Client: A tryptophan at the end of a helix stands out at this site on the target, a DUF3145 domain-containing protein from Propionibacteriaceae. The binder is a nanobody, with residues numbered sequentially along each chain.

Target: MKQYAHQVSGMLYIHSAPTALRAHIEWAADAAVTLPMGLGWQRQPVDGSWRVETHWQGDAEGAAGLVSTLATWGRLRLEVTVDPSPCGTGHRWSVTPELGIFSADTNEIGDVVVDENRLRQAMVRARSQGEPLETEIADLLGEPWDVELEPFRACDPDLDVSWLGSQVG

Starting binder: QVQLVESGGGLVQAGGSLRLSCAASGSISSFSPLGWYRQAPGKERELVAAINTDLDSTYYADSVKGRFTISRDNAKNTVYLQMNSLKPEDTAVYYCAALSRYDGNFYWGQGTQVTVSS

This is the structural model for those sequences.
């Protein structure tokens, strides 16, 4: 029986995984969090890879460790969420090979929350590096990851999700 | 470019043993995950055993637990698969495969045939 001190739950979305890495993902996830028996991998038509989504239970440290491990492989497109609770905010990780890890707290409806320190650092970076502040804010909100992931999110054959983003990717 | 070269396959009677070797052209400490796959005629390629060097842990498919052992020798840049108590069902082409952290690519060896006669 798993001891419940800081137990949370959430979703694991693997949007794109090479065939060879599926079993490795299952192994890493099972070591880090509690999953249902057997993952139901489905074809990802966007790139001929594999996708799966499933709920998980565990703690936030396990989820963060899983994200870190999978991200180091540099081959996966994935997201992990932590459900909000009365005692804590939700959380979101998004990972792509090109961008690496996006990590942010989320509120009760799933919107990204940007803390004061991160916002102040973005203002400093915009001034010192000559980047538009709008670009720094987009990065804090995870918009570049959303752009890359959107085509892969919309692959459910029973669901028309063109309203979620760019239709052709 | 990383190269993986398997050796040690062959014909063996049921109940026998074989040891497969996979030599890498680069440091195997830069590969994770890495492991052995097999593919029988007409079947999908399946993961048999793997090492995750970040977790310092190993994985085995249920069909080979207790019979197969994966190991590595970082000094020789070699991964091994010790296969004991072989069964005809283990007959397949065995592939070494690894994910390189250097370039993010997944590399496959050419494969080595293992045939287990009854």
């Amino acid at each position: 029986m798993k001891q419940y001190a800081h137990q949370v739950s959430g979703m694991l979305y693997i949007h794109s995984a090479p065939t060879a890495l599926r079993a490795h993902i299952e192994w890493a996830a099972d070591a880090a969090v509690t999953l249902p028996m057997g993952l139901g991998w489905q074809r990802q038509p966007v790139d001929g890879s594999w996708r799966v989504e499933t709920h998980w239970q565990g703690d936030a440290e396990g989820a963060a460790g899983l994200v870190s491990t999978l991200a180091t492989w540099g081959r996966l497109r994935l997201e992990v969420t932590v459900d909000p609770s009365p005692c804590g905010t939700g959380h979101r990780w998004s990972v792509t090979p090109e961008l690496g890890i996006f990590s942010a707290d989320t509120n009760e409806i799933g919107d990204v929350v940007v803390d004061e320190n991160r916002l102040r650092q973005a203002m400093v970076r915009a001034r010192s590096q000559g980047e538009p502040l709008e670009t720094e804010i987009a990065d804090l909100l995870g918009e570049p990851w959303d752009v890359e992931l959107e085509p892969f999110r919309a692959c459910d054959p029973d669901l028309d999700v063109s309203w979620l983003g760019s239709q052709v990717g | 470019q990383v190269q993986l070269v398997e050796s040690g396959g062959g014909l063996v009677q049921a109940g026998g043993s074989l040891r497969l070797s996979c030599a890498a052209s680069g440091s195997i400490s830069s590969f994770s995950p890495l492991g052995w796959y097999r593919q029988a005629p007409g079947k999908e390629r399946e993961l048999v055993a793997a090492i995750n060097t970040d977790l310092d842990s190993t994985y085995y498919a249920d069909s080979v637990k207790g019979r197969f052992t994966i190991s590595r020798d970082n000094a020789k840049n070699t991964v091994y698969l010790q296969m004991n108590s072989l069964k005809p069902e283990d007959t397949a082409v065995y592939y070494c495969a690894a994910l390189s952290r250097y370039d993010g690519n997944f590399y496959w060896g050419q494969g080595t045939q293992v045939t287990v006669s009854s």

How do they meet?

Consultant: All structures and binding outcomes here are computed predictions, not measurements. That tryptophan is the target's Trp73, followed by Gly74 and Arg75 in a loop. Another helical stretch presents Ala20, Leu21, Ala23, His24 and Trp27. The binder covers both with its CDR loops and framework, where its Tyr37 hydrogen-bonds to the target's His24 and Ala20 backbone.

Client: What happens with S32N and P33L in CDR1, plus Y59F in CDR2?

Consultant: Predicted affinity is much higher, making this the working design. The binder's Asn32 rests on the target's Trp73, where serine had no steady contact. Leu33 keeps proline's contacts with the target's His24 and Trp73 but loses Leu21, and Phe59 meets the target's Trp27 as tyrosine did. Better coverage of Trp73 may help, though the substitutions cannot be credited separately.

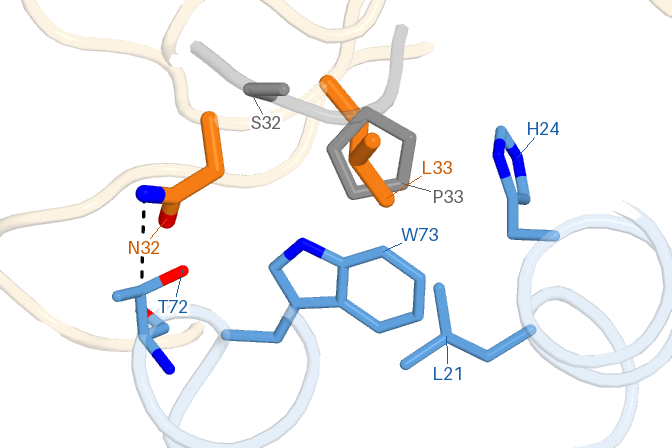
P33L and S32N near the target's Leu21, His24, Thr72 and Trp73, with old side chains gray, new ones orange and target residues blue. Here and below, any dashes link polar atoms that lie close in one sampled model; a bond that most other predictions lack is treated as absent in the text.

Client: And L33H on that design?

Consultant: It is predicted to be very harmful. The binder's Leu33 lies against the target's His24 and Trp73, but histidine yields no reliable bound model. A rigid, polar ring may fit poorly where leucine offers a flexible, nonpolar surface.

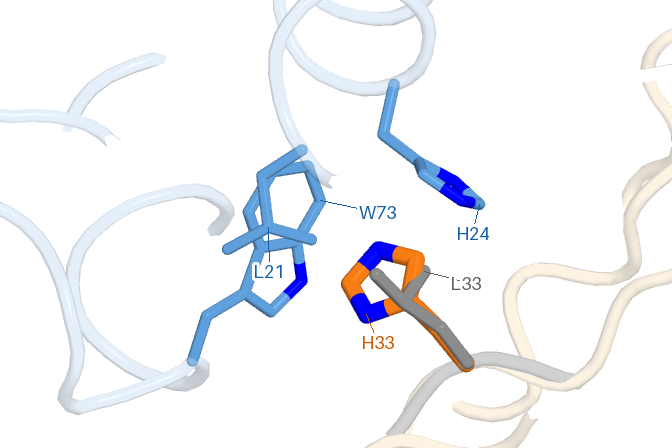
L33H overlaid on the earlier pose, near the target's Leu21, His24 and Trp73.

Client: What about N52I in CDR2?

Consultant: The design ranks far lower. In the working design, the binder's Asn52 only grazes the target's Thr69 and Trp73, and with isoleucine the placement becomes uncertain. Such light contacts don't explain the loss; asparagine may support the loop's shape.

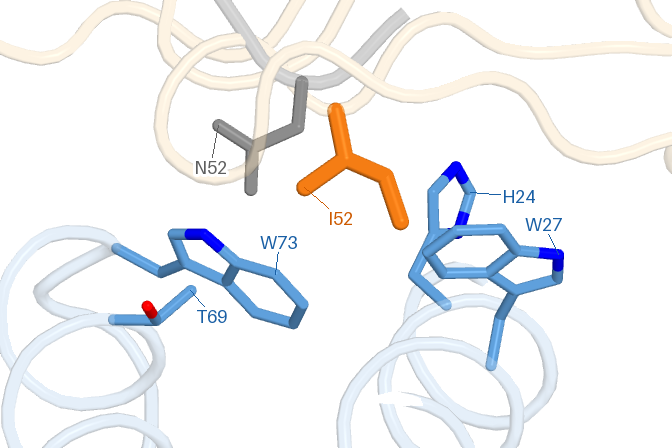
N52I beside the target's His24, Trp27, Thr69 and Trp73.

Client: How does L33F fare?

Consultant: It is expected to reduce affinity sharply. Leucine's fit against the target's His24 and Trp73 gives way to an unresolved binding arrangement. Since phenylalanine is nonpolar too, size and shape probably matter here, and we keep Leu33.

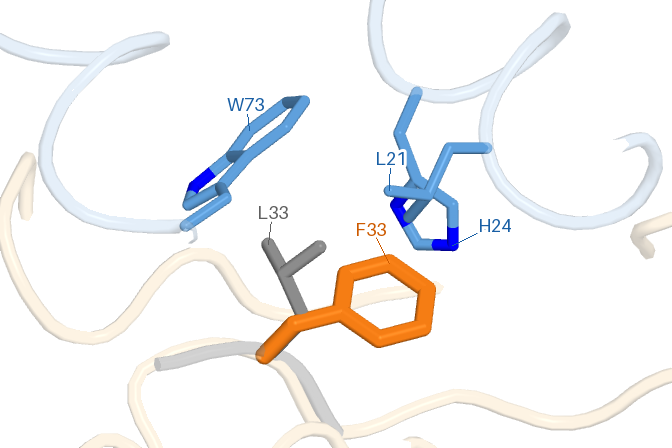
L33F superimposed on the earlier pose, with the target's Leu21, His24 and Trp73.

Client: And phenylalanine in CDR2, N52F?

Consultant: That is predicted to diminish binding greatly. Asparagine's faint contacts with the target's Thr69 and Trp73 have no dependable counterpart in the new model. Both replacements at this position are larger and hydrophobic, suggesting a preference for something small and polar.

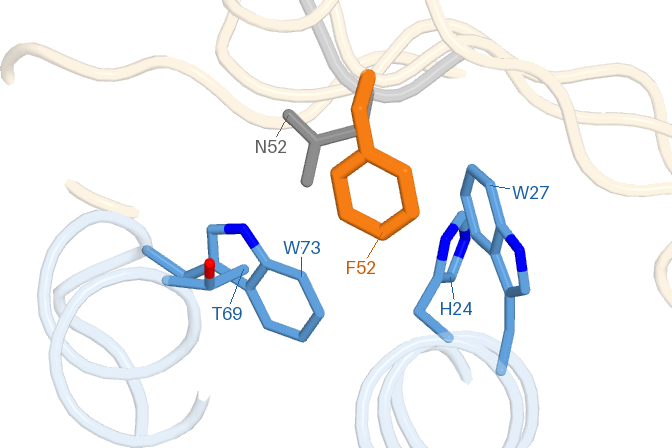
N52F placed on the earlier pose, near the target's His24, Trp27, Thr69 and Trp73.

Client: Suppose we combine N32P, F59Y and, in CDR3, G104S?

Consultant: Predicted affinity is much lower. The binder's Pro32 loses asparagine's contact with the target's Trp73, while Tyr59 still meets Trp27. Ser104 keeps glycine's backbone hydrogen bond to the target's Arg75, adds one to the Trp73 backbone and touches Gly74. The binder's Glu44 also gains a salt bridge to the target's Arg22. Proline's lost contact or restricted backbone might outweigh these gains, but no substitution is isolated.

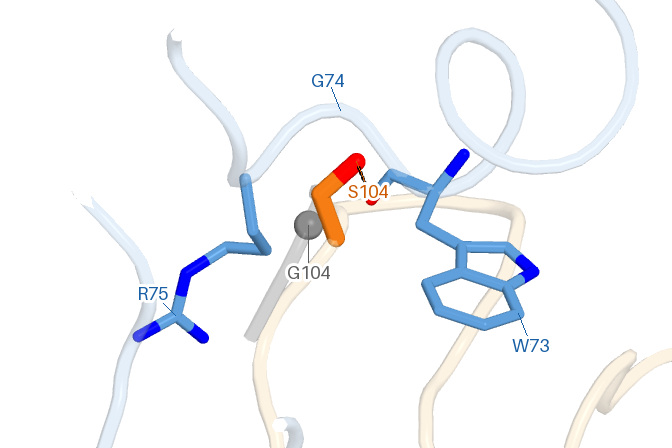
G104S beside the target's Trp73, Gly74 and Arg75.

Client: What of F59L, with L99E and F106G in CDR3?

Consultant: Together they are predicted to be very harmful. In the working design, the binder's Phe59 meets the target's Trp27, Leu99 meets Trp73, and Phe106 covers Ala20 and Leu21. The variant has no trustworthy placement. Removing nonpolar surface while putting a charge beside tryptophan could be costly, though the blame cannot be divided.

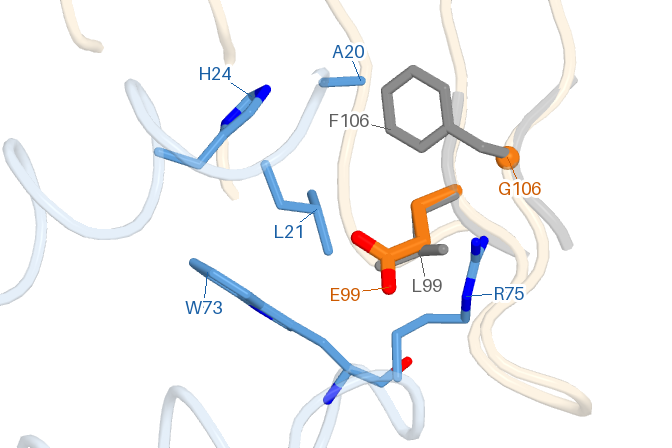
L99E and F106G overlaid on the earlier pose, with the target's Ala20, Leu21, His24, Trp73 and Arg75.

Client: How about L33R, D54N and G104P?

Consultant: This design ranks far lower, and its binding geometry is unclear. Previously, the binder's Leu33 lay on the target's His24 and Trp73, Asp54 in CDR2 brushed Thr72, and Gly104 hydrogen-bonded through its backbone to Arg75. Arginine brings bulk and charge, while proline restricts the backbone and lacks an amide hydrogen. Either could contribute, as could losing aspartate's charge.

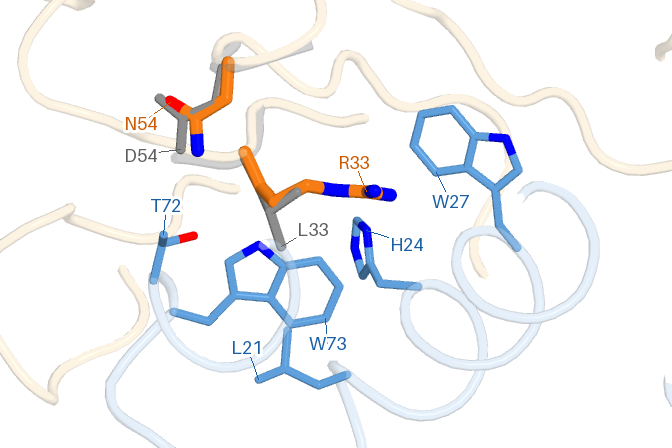
L33R and D54N set on the earlier pose, near the target's Leu21, His24, Trp27, Thr72 and Trp73.

Client: What does G104S do alone?

Consultant: It is predicted to boost binding and joins the working design. The binder's Ser104 retains the backbone hydrogen bond to the target's Arg75, adds a hydrogen bond to the Trp73 backbone, and nestles against Gly74 and Arg75. A small hydroxyl side chain seems well suited to the exposed backbone at a helix end. This suggests the earlier combination suffered from N32P, F59Y or both.

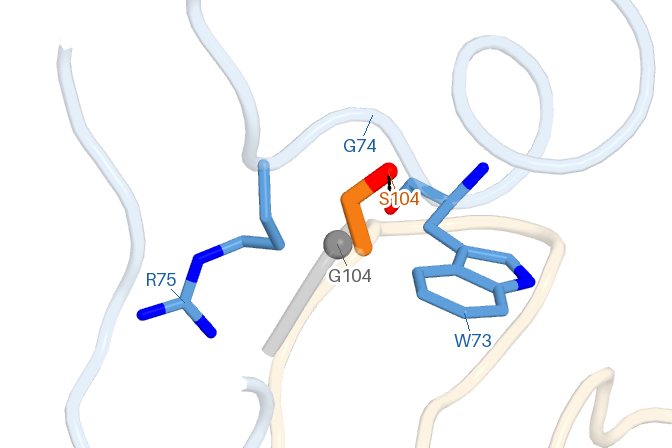
G104S with the target's Trp73, Gly74 and Arg75.

Client: From there, what about N32A, L33I and A50I?

Consultant: They are expected to reduce affinity greatly. The binder's Asn32 and Leu33 both touch the target's Trp73, Leu33 also meets His24, and Ala50 in CDR2 sits against Trp27. After the substitutions, no convincing complex emerges. Alanine shortens the reach toward Trp73, and the branched isoleucines may crowd their neighbors, but these effects cannot be separated.

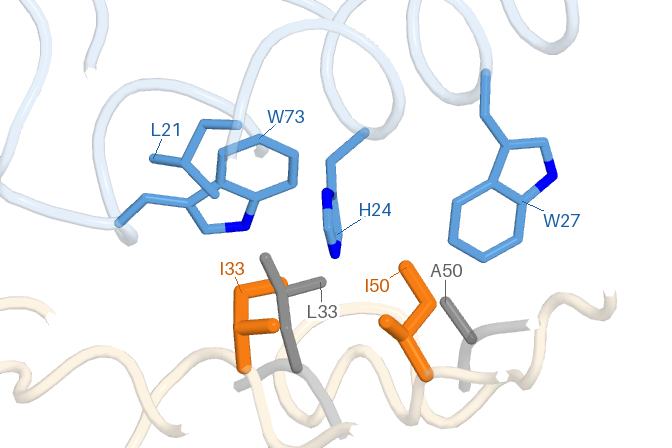
L33I and A50I near the target's Leu21, His24, Trp27 and Trp73.

Client: And N52I, now that Ser104 is present?

Consultant: Predicted affinity is again much lower. The binder's Asn52 still just skims the target's Thr69 and Trp73, and isoleucine again leaves the placement in doubt. The added CDR3 contacts apparently cannot compensate.

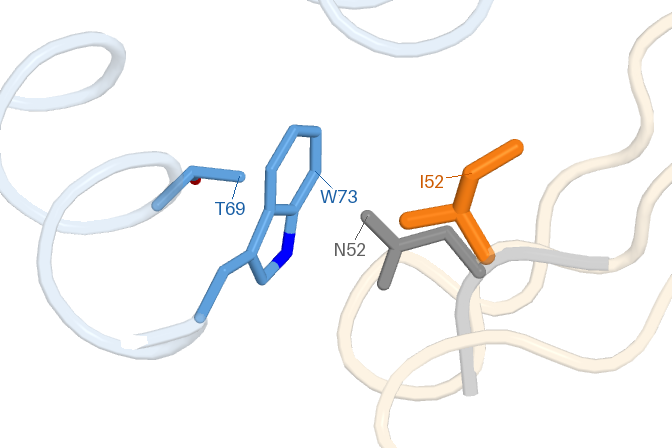
N52I superimposed on the earlier pose, beside the target's Thr69 and Trp73.

Client: What happens with I28L in CDR1, F59P and F106L?

Consultant: The combination is predicted to be helpful and becomes the working design. Neither isoleucine nor leucine at binder position 28 touches the target steadily. Pro59 takes phenylalanine's place against the target's Trp27, and proline rings often stack well on tryptophan. Leu106 only brushes the target's Ala20 and Arg75, whereas phenylalanine covered Ala20 and Leu21. The contacts don't account for the gain or show which substitution supplies it.

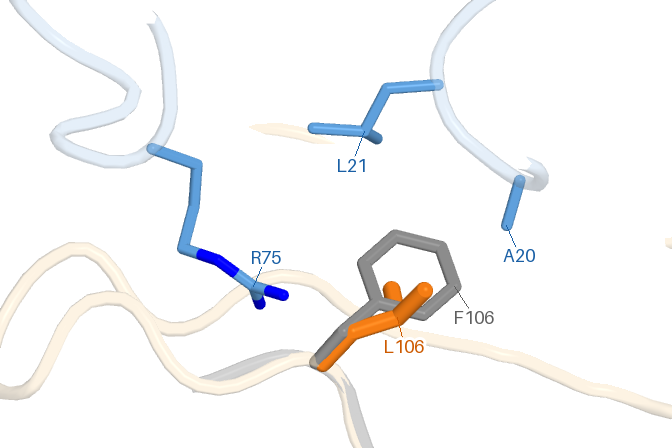
F106L near the target's Ala20, Leu21 and Arg75.

Client: What about L99P on that design?

Consultant: It is predicted to diminish binding severely. The binder's Leu99 leans on the target's Trp73, while the proline variant cannot be placed reliably. Proline may both shorten that nonpolar contact and distort the base of CDR3.

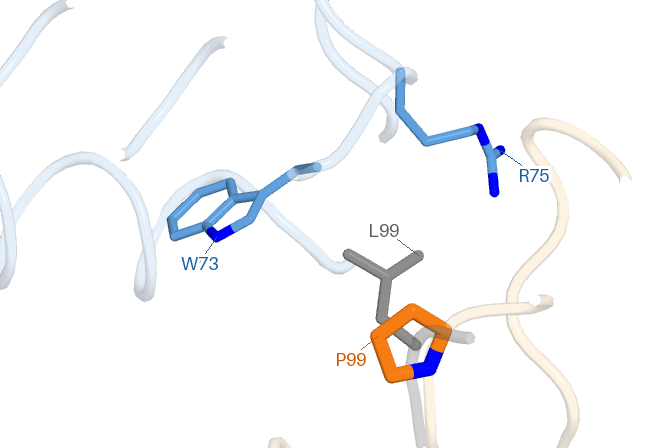
L99P overlaid on the earlier pose, with the target's Trp73 and Arg75.

Client: And S104V?

Consultant: That design ranks far lower. The binder's Ser104 hydrogen-bonds to the target's Trp73 and Arg75 and touches Gly74, but valine gives no credible bound arrangement. Losing the hydroxyl is probably only part of it, since glycine lacks one and is tolerated. Valine's branching may also crowd the site or strain the loop.

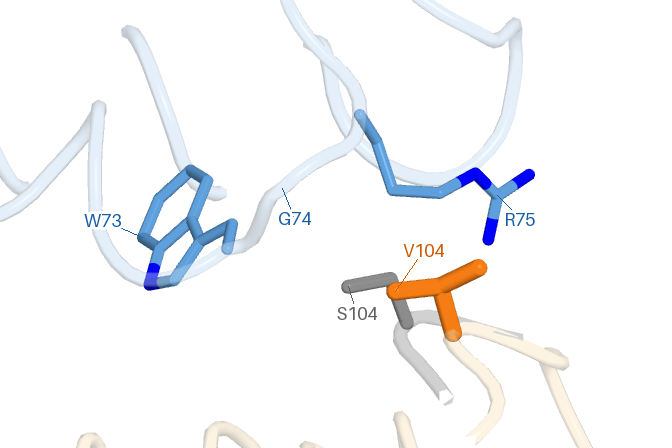
S104V beside the target's Trp73, Gly74 and Arg75.

Client: How does N105W in CDR3 do?

Consultant: It is predicted to be harmless, with about the same affinity, so we keep Asn105. Both asparagine and tryptophan make only glancing contact with the target's Arg75, so the larger ring apparently finds little extra surface to cover.

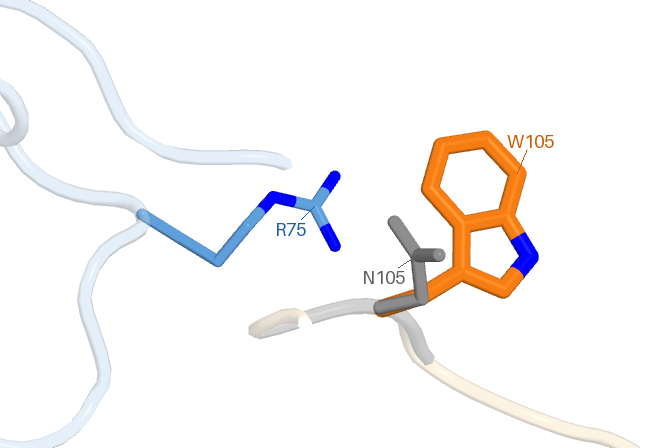
N105W near the target's Arg75.

Client: Which design is best overall?

Consultant: The one carrying I28L, S32N, P33L, F59P, G104S and F106L. It ranks far higher than the start, and its interface is predicted with confidence.

Final binder: QVQLVESGGGLVQAGGSLRLSCAASGSLSSFNLLGWYRQAPGKERELVAAINTDLDSTPYADSVKGRFTISRDNAKNTVYLQMNSLKPEDTAVYYCAALSRYDSNLYWGQGTQVTVSS

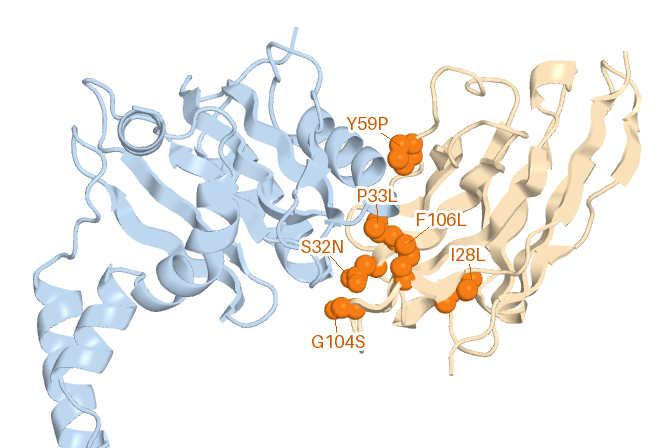
The whole final complex, with the target pale blue, the binder pale orange and side chains that differ from the start as orange spheres.

Client: So what does this target want from a binder?

Consultant: The predictions favor close coverage of its two tryptophans. Around the target's Trp73, they favor the binder's Asn32, Leu33 and Leu99, with Leu33 also meeting His24. The target's Trp27 takes nonpolar contacts from the binder's Leu47, Ala50 and Pro59, while the binder's Tyr37 and Trp108 hold the Ala20 end. Those framework residues are never varied, and positions 32, 50 and 59 change only in combinations, so their preferences are less certain.

The clearest predicted gain from a single substitution is serine at binder position 104, a small hydrogen-bonding side chain for the target's helix end and Gly74–Arg75 loop. The predictions also favor keeping the binder's Asn52 despite its light contacts. They argue against histidine or phenylalanine at 33, large hydrophobic residues at 52, proline at 99 and valine at 104.